Target, a DUF5615 domain-containing protein from Alphaproteobacteria: MRWLADECVPASLVAALRADGHDVLYVAEMAAGLSDAEVVTMAASDGRLLLTEDKDFGELTVRFGLAVPGLVLLRIDPANAKLQAARLKEAITRHGAELFGRYVVVDETRMRVRPLRPTS

Starting design, an 89-residue minibinder: SKEDEKEVKKLFSSFVEAFAKEQEKALKKGKSFEEAIEIAKEATRGMRIEILKFLKEQKKYKVAEKLAKLFAVFSPESYEIYKELLKEQ

The site on the target centers on the helical residues E38, T41, M42, A44, S45 and D46. Around them lie L25 on a strand, M30 on a helix, and the loop residues A31 to L34 and G65 to A67. All structures and binding changes here are computed, with nothing measured in the lab.

Each mutant is made from the template, meaning the best design so far, beginning with the starting design. Mutations always refer to the binder.

## V73E and F74I

These neighbors sit on helix 3, where V73 touches target L25, M30 and M42, and F74 touches target T41, M42 and S45. Built from the template, the mutant is predicted to be much the weaker binder. It has no reliable placement on the target. A charge against nonpolar side chains and the loss of an aromatic ring are both plausible costs.

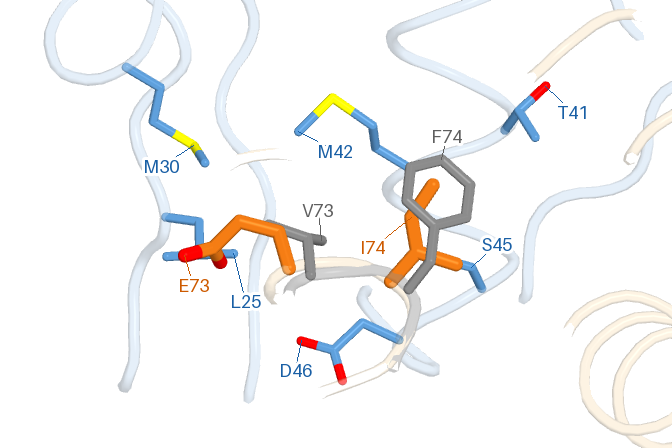
V73E and F74I overlaid on the template pose, with old side chains gray, new ones orange, and target L25, M30, T41, M42, S45 and D46 blue. Each close-up shows one of several predicted models, with close polar atoms joined by dashes; the discussion ignores those that don't recur across predictions.

## F19Q and L70F

F19 on helix 1 rests against target T41, and L70 on helix 3 against target M30 and A31. Judged against the template, the pair confers sharply diminished predicted binding. The new contacts are uncertain. Glutamine gives up nonpolar surface, while phenylalanine may be too bulky for the space leucine fills.

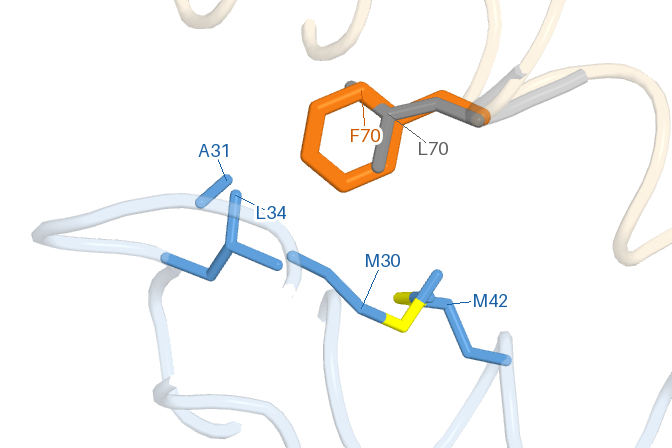
L70F overlaid on the template pose, beside target M30, A31, L34 and M42.

## V16N and F74L

V16 on helix 1 meets target E38 and T41, and shares the latter with binder F74. According to the prediction, this mutant binds far worse than the template. No dependable complex emerges. Asparagine may be hard to bury without hydrogen-bond partners, and leucine may cover less of the target helix than the ring does.

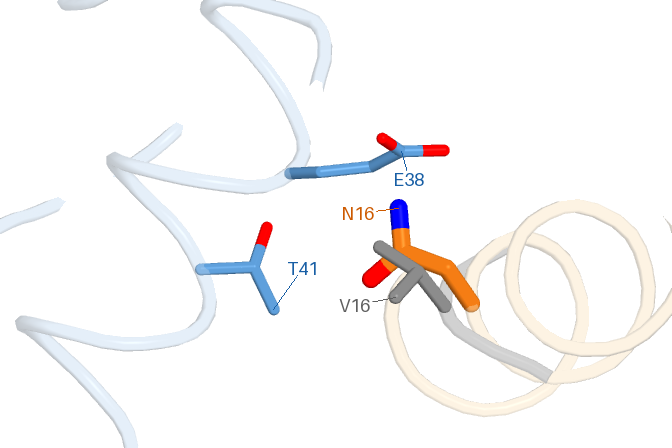
V16N overlaid on the template pose, beside target E38 and T41.

## S1G and V73L

S1, at the binder's N-terminus, has no lasting target contact, whereas V73 lies against target L25, M30 and M42. Computationally, the mutant compares very unfavorably with the template. Its position on the target is unresolved. Leucine is still nonpolar, so a tight size limit at position 73 is possible, although S1G is not tested separately.

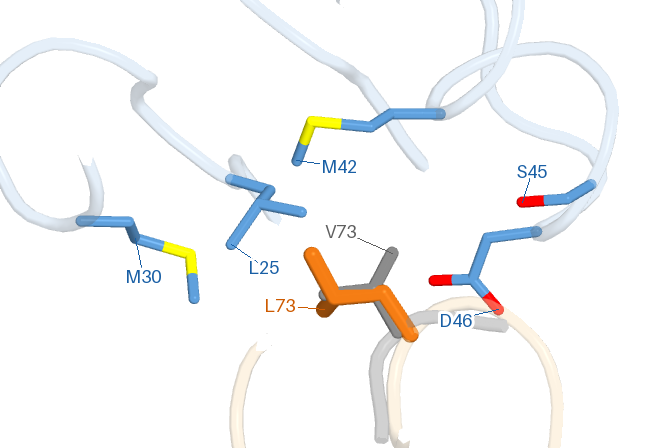
V73L among target L25, M30, M42, S45 and D46.

## K9L and F12L

On helix 1, K9 touches target G33 and forms a salt bridge with target E38, while F12 sits among target L34, E38 and M42. The mutant is expected to be a far weaker binder than the template. Its contacts cannot be assigned. Leucine can supply neither the charge nor the broad ring, and either loss could matter.

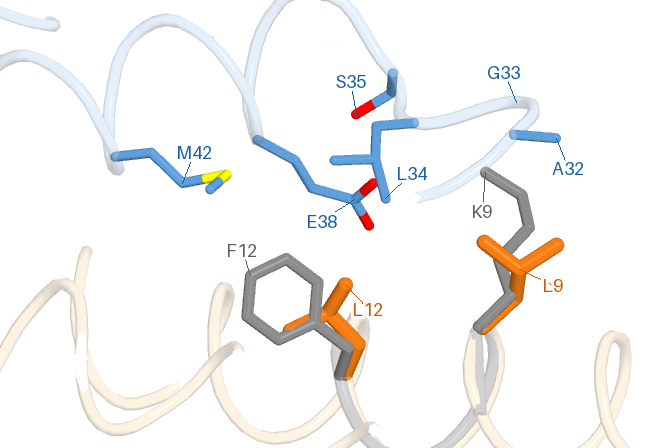
K9L and F12L overlaid on the template pose, near target G33, L34, E38 and M42.

## K56V

K56 on helix 2 makes no consistent contact with the target. Relative to the template, K56V confers greatly improved predicted binding, and the mutant becomes the new template. V56 also stays off the target, though binder V73 gains a contact with target D46. The effect is probably indirect, perhaps through how the binder's helices settle together, since the contacts alone do not explain its size.

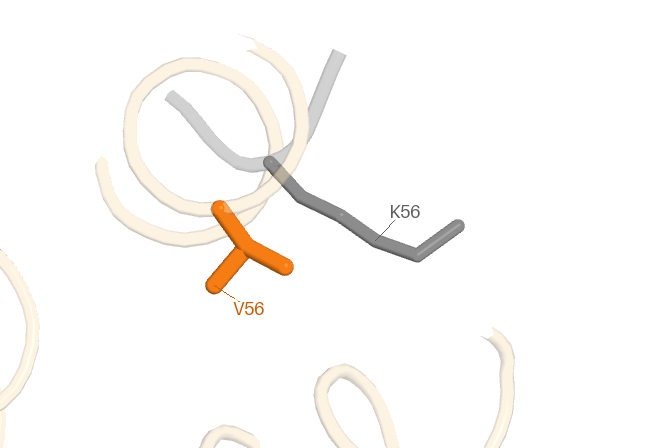
K56V, with no target residue near enough to draw.

## I37W and F74S

I37 on helix 2 lies against target A44 and S45, adjoining the patch under binder F74. The prediction has this mutant binding far worse than the template. It finds no well-defined position. Tryptophan may crowd the target helix, while serine probably leaves a gap where the ring was.

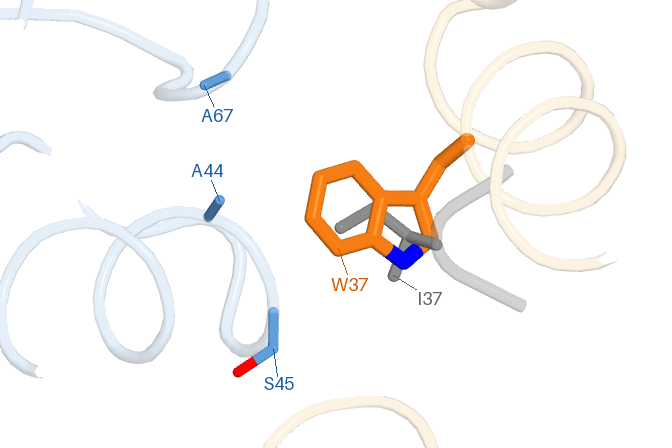
I37W beside target A44, S45 and A67.

## F12I and F74Q

Both phenylalanines touch target M42, with F12 also reaching target L34 and E38, and F74 target T41 and S45. In the computation, the mutant binds much less favorably than the template. The arrangement of the complex is unclear. Removing both rings likely strips much of the nonpolar cover from target M42.

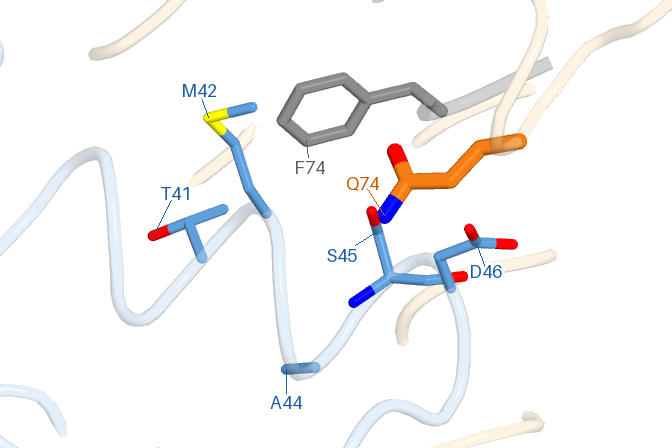
F74Q overlaid on the template pose, near target T41, M42, A44, S45 and D46.

## Q23M and M47I

Neither Q23 on helix 1 nor M47 on helix 2 steadily engages the target. The mutant is predicted to be a stronger binder than the template, and both mutations carry forward. The new residues likewise lack stable target contacts, but binder K41 now rests against target S45. Better packing within the binder is one possible reason, with neither mutation singled out.

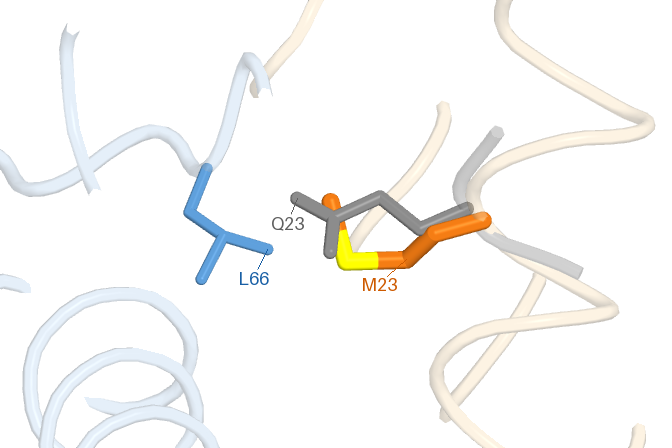
Q23M with target L66.

## I37Y

In the template, I37 still meets target A44 and S45. Against that design, I37Y confers greatly diminished modelled binding. No trustworthy placement results. This single mutation suggests that a large ring fits poorly against these small target residues, in line with the mutant containing I37W.

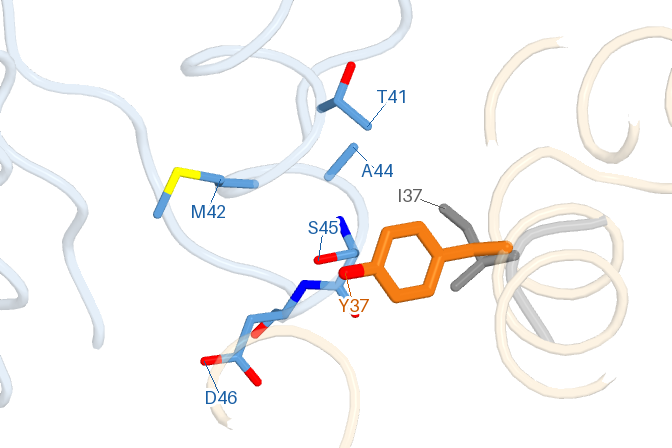
I37Y overlaid on the template pose, near target T41, M42, A44, S45 and D46.

## F74N

F74 spans target T41, M42 and S45, on successive helical turns. According to the prediction, F74N binds far worse than the template. Its contacts are undetermined, but here the loss belongs to position 74 alone. A small polar amide probably cannot replace the ring's broad nonpolar face.

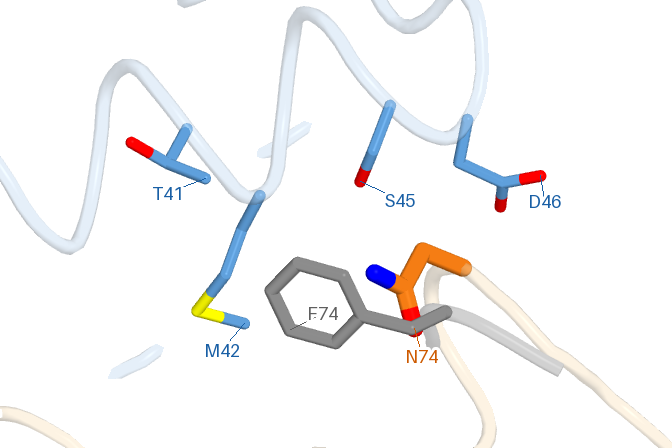
F74N beside target T41, M42, S45 and D46.

## K9D and V16R

K9 now touches target G33 and L34 while pairing with target E38, and V16 contacts target E38 and T41. Computationally, this mutant fares much worse than the template. It cannot be placed with confidence. Aspartate may repel target E38, and arginine, despite its complementary charge, may be too long for valine's space.

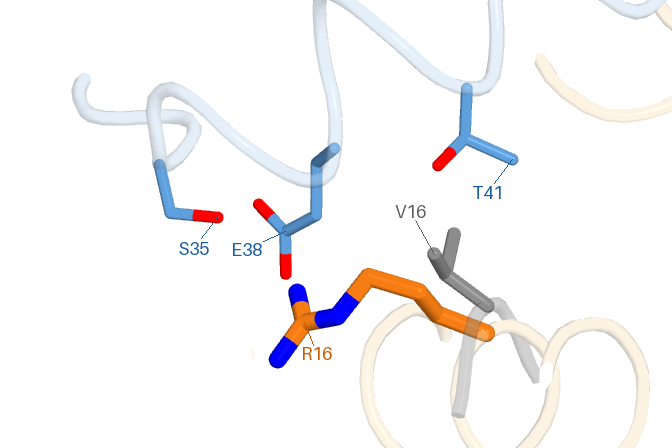
V16R overlaid on the template pose, near target S35, E38 and T41.

## E5L and L70K

E5 on helix 1 only grazes target A32, while L70 covers target M30 and A31. Of mutant and template, the mutant is by far the weaker predicted binder. Its bound geometry remains uncertain. Lysine's charge may suit this nonpolar patch poorly, though E5L could contribute.

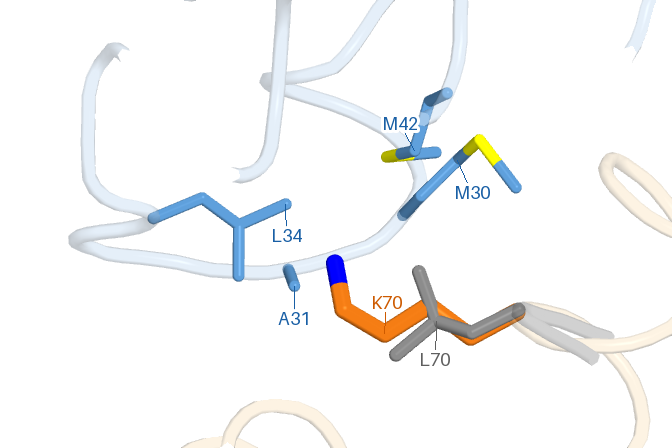
L70K overlaid on the template pose, beside target M30, A31, L34 and M42.

## I37Q and V73K

I37 contacts target A44 and S45, and V73 now sits against target L25, M42 and D46. Compared with the template, the pair confers much poorer predicted binding. There is no reliable complex to show lysine pairing with target D46. Both mutations put polar groups at packed positions, where shedding water is likely costly.

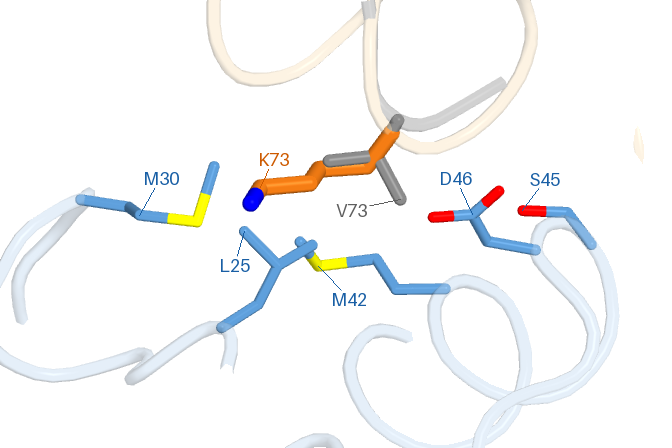
V73K overlaid on the template pose, among target L25, M30, M42, S45 and D46.

## K41T and F74M

K41 on helix 2 leans on target S45 and hydrogen-bonds to its backbone, and binder F74 touches the same serine. The mutant is predicted to bind far worse than the template. Its interface is unresolved. Threonine may be too short for the hydrogen bond, and flexible methionine may be a poor substitute for a flat ring.

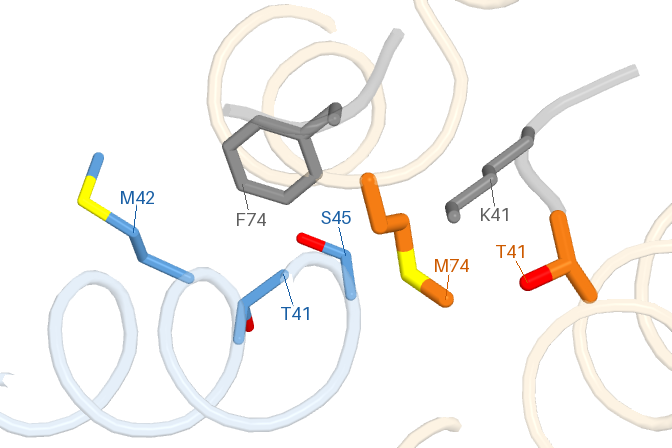
K41T and F74M with target T41, M42 and S45.

## S14E and A20I

S14 and A20 lie on helix 1, neither in steady contact with the target. Computationally, the mutant binds favorably compared with the template, and both mutations are kept. E14 makes no lasting contact, and I20 just brushes target T41. Glutamate may favor the helix and isoleucine may fill space at the interface edge, but so light a contact does not settle the cause.

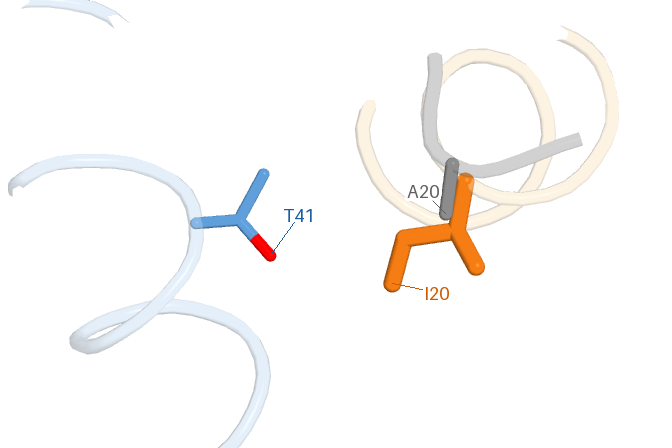
A20I beside target T41.

## What the target asks of a binder

The best design of the series carries S14E, A20I, Q23M, M47I and K56V: SKEDEKEVKKLFSEFVEAFIKEMEKALKKGKSFEEAIEIAKEATRGIRIEILKFLVEQKKYKVAEKLAKLFAVFSPESYEIYKELLKEQ

It has a confidently modelled interface and is predicted to bind far better than the starting design.

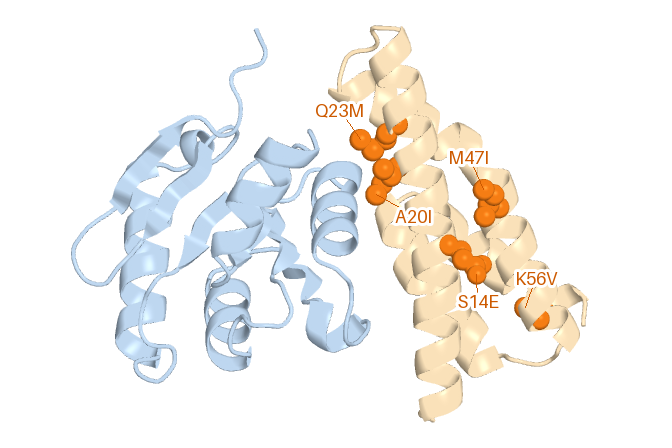
The final complex, with the target pale blue, the binder pale orange, and side chains that differ from the start as orange spheres.

The predictions favor nonpolar cover over the target helix, with binder F12 and F74 both meeting target M42, and binder V16 and F19 on target T41. Compact aliphatic residues complete it: I37 against target A44 and S45, L70 against target M30 and A31, and V73 against target L25, M42 and D46. Binder F33 extends the cover to target A44 and A67.

The favored polar contacts are hydrogen bonds from binder S13 to target E38 and from binder K41 to the backbone of target S45. Binder K9 stays against target G33, but its salt bridge is absent from the final model and may be dispensable.

The clearest things to avoid are tyrosine at binder position 37 and asparagine at 74, each tested alone. Paired mutations also caution, less directly, against adding charge or bulk at 16, 70 and 73, or removing the rings at 12 and 19. The predictions favor keeping these interface side chains and varying positions that have no steady target contact.